# Design review: a nanobody against Fistulifera solaris glutathione S-transferase

Target, glutathione S-transferase: MTVPKLTLTYFDIEGRGEPIRLCLALAGIPFEDERVAFSDWKEMKPKAPFGQLPYLKVDKEDGSEPVFRTQSLGILRGLAREYAPDLYLDVFAVEEAMGIVDDMMDRFIPSMYISMRPAQYGHPADVAQTEEGKKTIKAMRERFVNQDLPVYLKQLETLLARHDNKFLASTDKPSIADCYAVPSLRSFTRNYLDHIPGNCLDDHPLIVDYIKRFCALPEIQGRYTTGLY

Starting nanobody: QVQLQESGGGSVQAGGSLRLSCVASGSFFGFYEFDWYRQAPGKQRELVAGISPLGIAKYGDFVKGRFTISRDNAKNTVYLQMDSLKPEDTAVYYCAAYLVLDSDIDDEYWGHGTQVTVSS

The site combined an aromatic patch (target Phe11, Phe38 and Trp41) with a largely nonpolar helical face (Met112, Tyr113 and Met116). The target's Asp12, Arg16, Ser39, Lys45 and Arg117 offered polar partners, and all three nanobody CDR loops took part. Numbering is sequential along each chain and follows no antibody scheme.

Every structure here was predicted, and every binding outcome was computed from those structures rather than measured. Each mutant was built on and compared with the best design so far, called the parent sequence.

## 1. Alanine in place of Asp102

Binding-wise, the Ala102 mutant was predicted to be impaired. In CDR3, the aspartate had formed a salt bridge with target Arg16 and a hydrogen bond with Tyr113. Alanine's methyl group can form neither and hardly reached those residues, which probably explained the loss. The aspartate stayed.

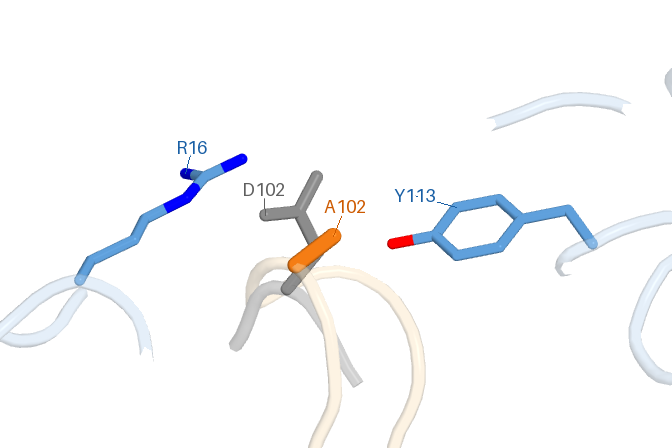
Alanine (orange) in place of Asp102 (gray), with target Arg16 and Tyr113 in blue. These views use one predicted model apiece and draw its polar contacts as dashes; only those that persist from model to model count as bonds in the text.

## 2. Aspartate in place of Ser27, glutamate in place of Leu99

Incorporating this pair was expected to reduce affinity, and it was dropped. Ser27 in CDR1 had lacked a lasting partner, whereas aspartate bonded to target Arg141, Ser115 and the Asp194 backbone, but also approached Asp194's negative charge. In CDR3, Glu99 kept leucine's contact with target Met116 but lost Phe38, and binder Asp102 lost its salt bridge. Repulsion or a charge in nonpolar surroundings may have outweighed the new bonds.

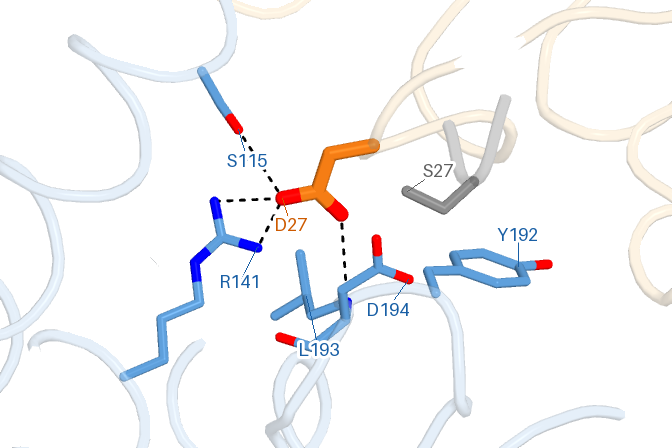
Aspartate in place of Ser27, with target Ser115, Arg141 and Asp194.

## 3. Serine in place of Leu99, tyrosine in place of Val100

What these substitutions produced in the model was much weaker binding, so neither was kept. Serine only grazed target Phe38 and Met116, against which leucine had rested. Tyrosine retained valine's contacts with target Phe11 and Phe38 but exchanged Trp41 for Ile13. Lost hydrophobic packing, added bulk or both could have been responsible.

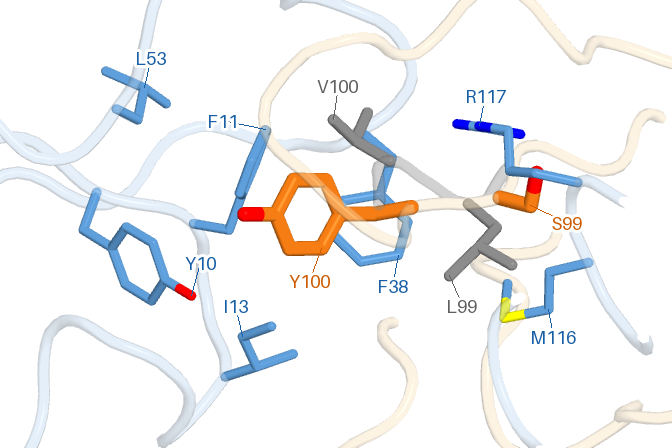
Serine and tyrosine in place of Leu99 and Val100, with target Phe11, Ile13, Phe38 and Met116.

## 4. Methionine in place of Val100, tyrosine in place of Asp102

Following these substitutions, the complex was predicted to be far less stable. Methionine touched the same aromatic residues as valine. Tyrosine lay against target Arg16, but without aspartate's salt bridge or its hydrogen bond to Tyr113. Those losses were a plausible cause, although methionine could have contributed. The parent sequence stood.

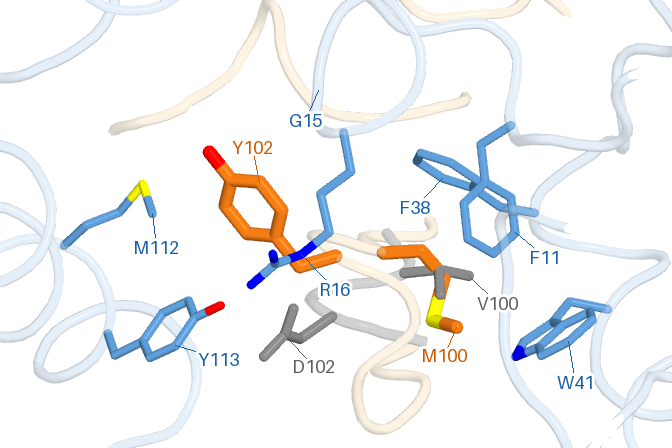
Methionine and tyrosine in place of Val100 and Asp102, with target Arg16, Phe38, Trp41 and Tyr113.

## 5. Phenylalanine in place of Val100, leucine in place of Asp102

In computed binding, this mutant was severely impaired, and it was discarded. Phenylalanine still met the aromatic patch, while leucine kept only a nonpolar contact with target Tyr113. Binder Ser103 also lost its packing against target Trp41 and its bond to Leu53, suggesting that the disturbance spread along CDR3.

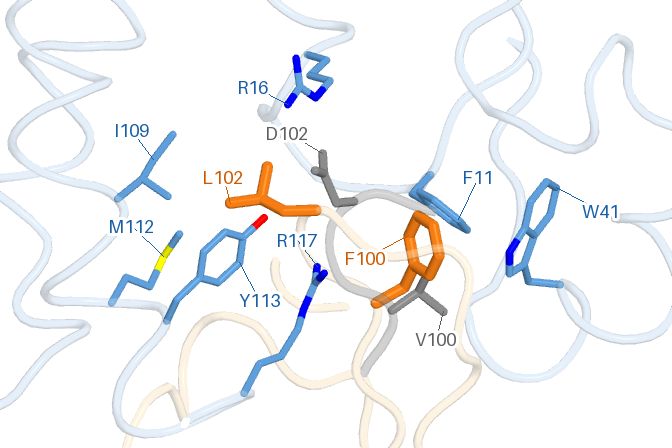
Phenylalanine and leucine in place of Val100 and Asp102, with target Phe11, Arg16, Trp41 and Tyr113.

## 6. Glycine in place of Asp106

Incorporating glycine was predicted to reduce affinity sharply, and the mutant could not be placed reliably on the target. This CDR3 aspartate had only brushed target Lys42 and Arg117, so its contacts did not explain the result. Glycine may have made the loop too flexible, and it was not retained.

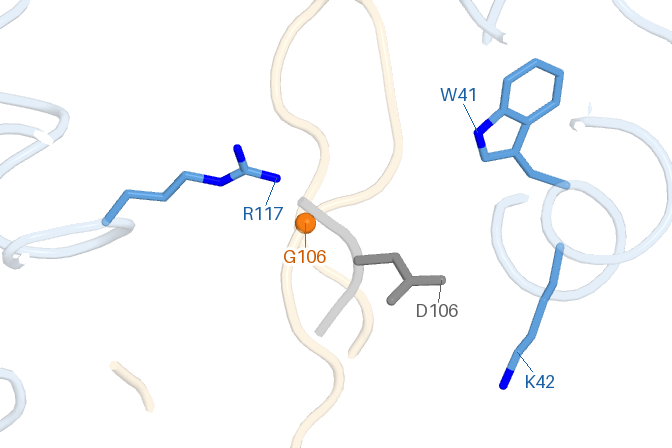
Glycine in place of Asp106, with target Trp41, Lys42 and Arg117.

## 7. Tyrosine in place of Glu33, serine in place of Asp104

This pair produced far weaker predicted binding and was set aside. Glu33 in CDR1 had hydrogen-bonded to the backbone of target Phe38 and Ser39 and to the Ser39 side chain. Tyrosine bonded instead to the Asp12 and Val36 backbones, and binder Asp35 and Tyr98 lost hold of target Ser39. Ser104 gave up aspartate's salt bridge to target Lys45. The ring's wider packing apparently could not offset the combined losses.

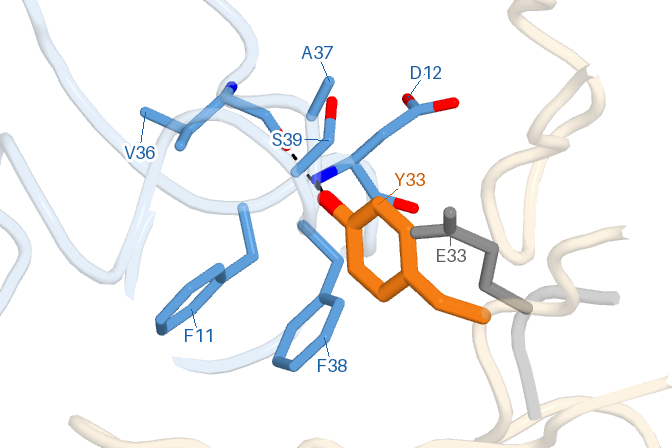
Tyrosine in place of Glu33, with target Asp12, Val36, Phe38 and Ser39.

## 8. Threonine in place of Ser103

Following this substitution, the modelled complex was far less stable, so serine remained. Its backbone had hydrogen-bonded to target Trp41 and Lys45, and its hydroxyl to the Leu53 backbone. Threonine lost the Trp41 and Lys45 bonds, touched Arg16 and held Leu53 through its own backbone instead. Branching so near the main chain probably displaced this part of CDR3.

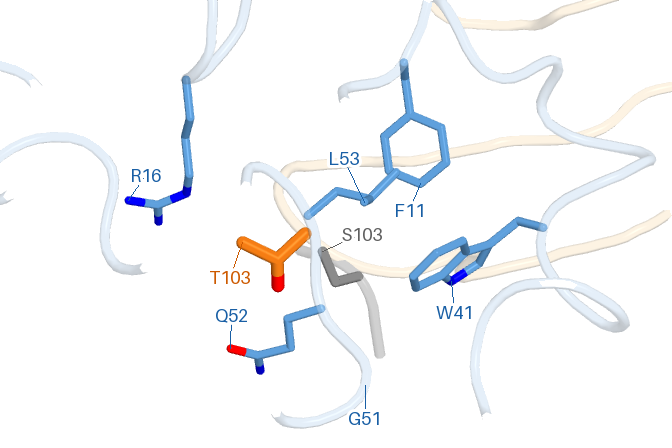
Threonine in place of Ser103, with target Arg16, Trp41, Gln52 and Leu53.

## 9. Methionine in place of Phe28

Binding-wise, the Met28 mutant was predicted to be improved, and it became the parent sequence. This CDR1 residue still touched target Met116 and Leu193 but no longer Ser115, while the backbone of binder Asp104 gained a hydrogen bond to target Trp41. A flexible nonpolar chain may have fitted better than a rigid ring, though the local contacts showed no clear gain.

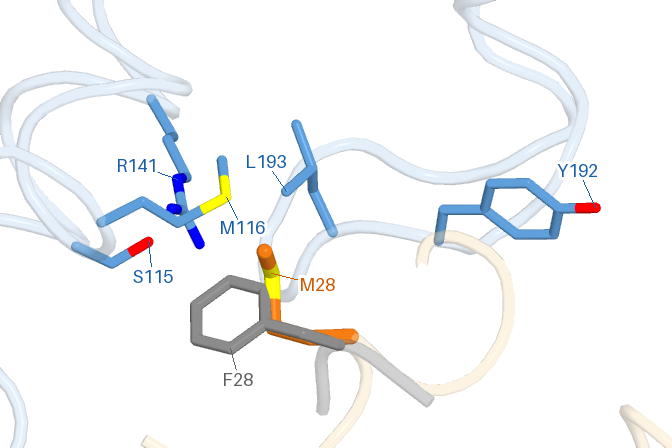
Methionine in place of Phe28, with target Ser115, Met116 and Leu193.

## 10. Arginine in place of Ile56, phenylalanine in place of Leu101

Incorporating both was expected to boost affinity, and both were carried forward. In CDR2, arginine turned a simple contact with target Asp12 into a salt bridge, despite the nearby positive charge of target Arg35. Phe101 kept leucine's contacts with target Tyr113, Met116 and Arg117, reached Met112 and bonded to Arg117 through its backbone. Either substitution could have driven the gain, which came although binder Phe31 and Asp102 lost some packing.

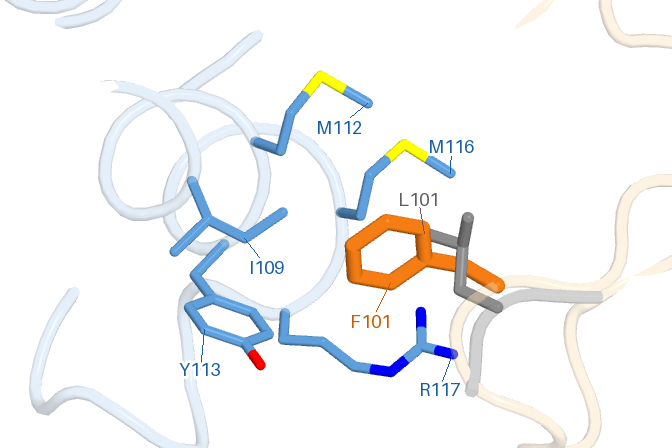
Phenylalanine in place of Leu101, with target Met112, Tyr113, Met116 and Arg117.

## 11. Aspartate in place of Glu33, leucine in place of Asp102

What this combination produced was much weaker computed binding, leaving the parent sequence unchanged. The shorter Asp33 held target Phe38 but not Ser39, which also lost its bonds from binder Asp35 and Lys58. Leu102 nestled against target Arg16, Ile109 and Tyr113 without the former salt bridge. Extra packing again seemed a poor exchange for polar bonds, though neither substitution was tested alone.

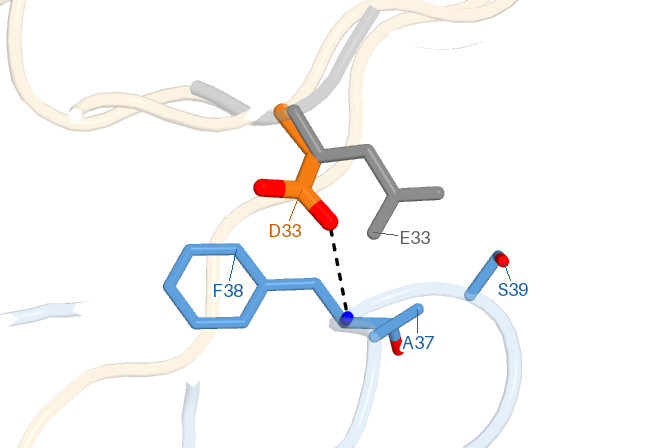
Aspartate in place of Glu33, with target Ala37, Phe38 and Ser39.

## 12. Valine in place of Ile105

Following the change to valine, the complex was predicted to be about equally stable. Both side chains lay against target Lys42 and Lys45, so isoleucine's extra carbon appeared to add little at this CDR3 position. The parent sequence kept Ile105.

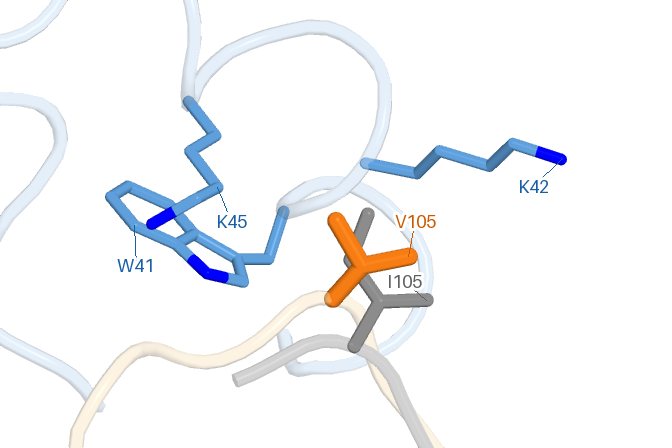
Valine in place of Ile105, with target Trp41, Lys42 and Lys45.

## 13. Asparagine in place of Ser103, serine in place of Asp106

In predicted binding, this mutant was improved, and it became the parent sequence. Asparagine, unbranched at its beta carbon, preserved serine's hydrogen bonds to target Trp41, Lys45 and Leu53. Asp106 had by then formed a salt bridge with target Arg117, and Ser106 bonded to the target's Phe38 backbone instead. Binder Asp102 lost its bridge to target Arg16 but settled against Tyr113. The loop may have seated better, though the credit could not be divided.

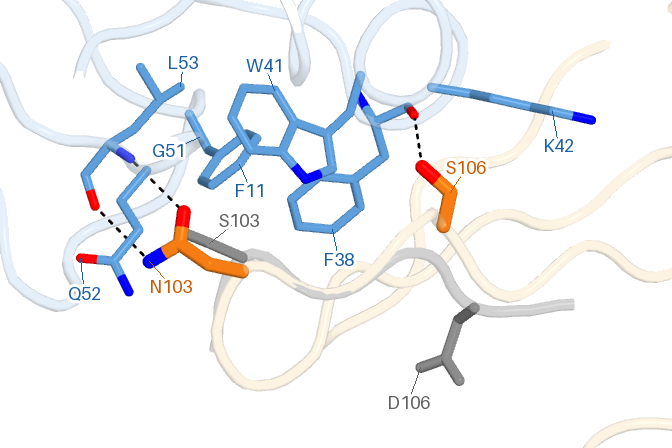
Asparagine and serine in place of Ser103 and Asp106, with target Phe38, Trp41, Gln52 and Leu53.

## 14. Leucine in place of Phe101

Restoring leucine was not expected to alter affinity appreciably, and phenylalanine stayed. Leucine lost target Met112 but kept Tyr113, Met116 and Arg117, while binder Phe31 picked up Met112. The ring thus seemed dispensable, pointing indirectly to Arg56 as the source of the gain in mutant 10.

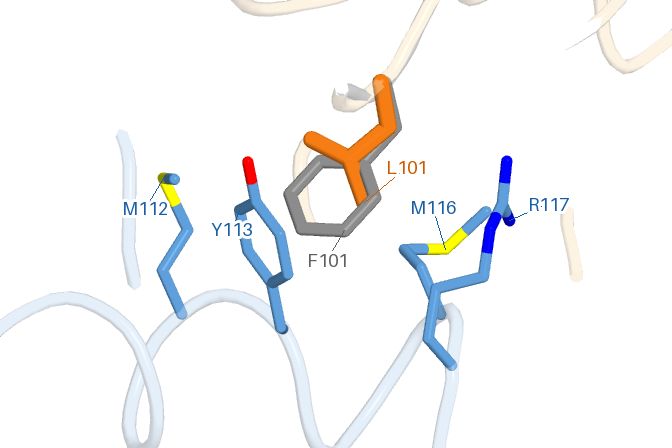
Leucine in place of Phe101, with target Met112, Tyr113, Met116 and Arg117.

## The resulting design and the target's preferences

Mutant 13 was the best overall, with a confidently modelled interface and far better predicted binding than the start. It carried the new residues Met28, Arg56, Phe101, Asn103 and Ser106.

Final nanobody: QVQLQESGGGSVQAGGSLRLSCVASGSMFGFYEFDWYRQAPGKQRELVAGISPLGRAKYGDFVKGRFTISRDNAKNTVYLQMDSLKPEDTAVYYCAAYLVFDNDISDEYWGHGTQVTVSS

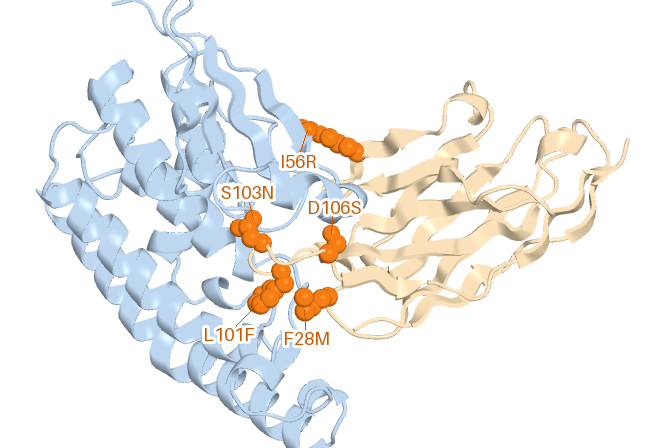
The final complex, with the target pale blue, the nanobody pale orange and the substituted side chains as orange spheres.

The predictions favored a CDR3 that ran from hydrophobic to polar. Binder Leu99 and Val100 covered target Met116 and the aromatic patch, and either leucine or phenylalanine served at 101. Next came Asp102, bonding to target Arg16 or Tyr113, and asparagine or serine at 103. Position 105 accepted isoleucine or valine, and serine suited 106 alongside Asn103. Elsewhere, the models preferred a flexible nonpolar methionine at 28, a glutamate at 33 long enough to reach target Ser39, and probably arginine at 56 facing target Asp12.

They disfavored alanine at 102, threonine at 103 and glycine at 106. On the less direct evidence of paired substitutions, they also argued against polar residues at 99, larger ones at 100, bulky uncharged ones at 102 and replacing Glu33.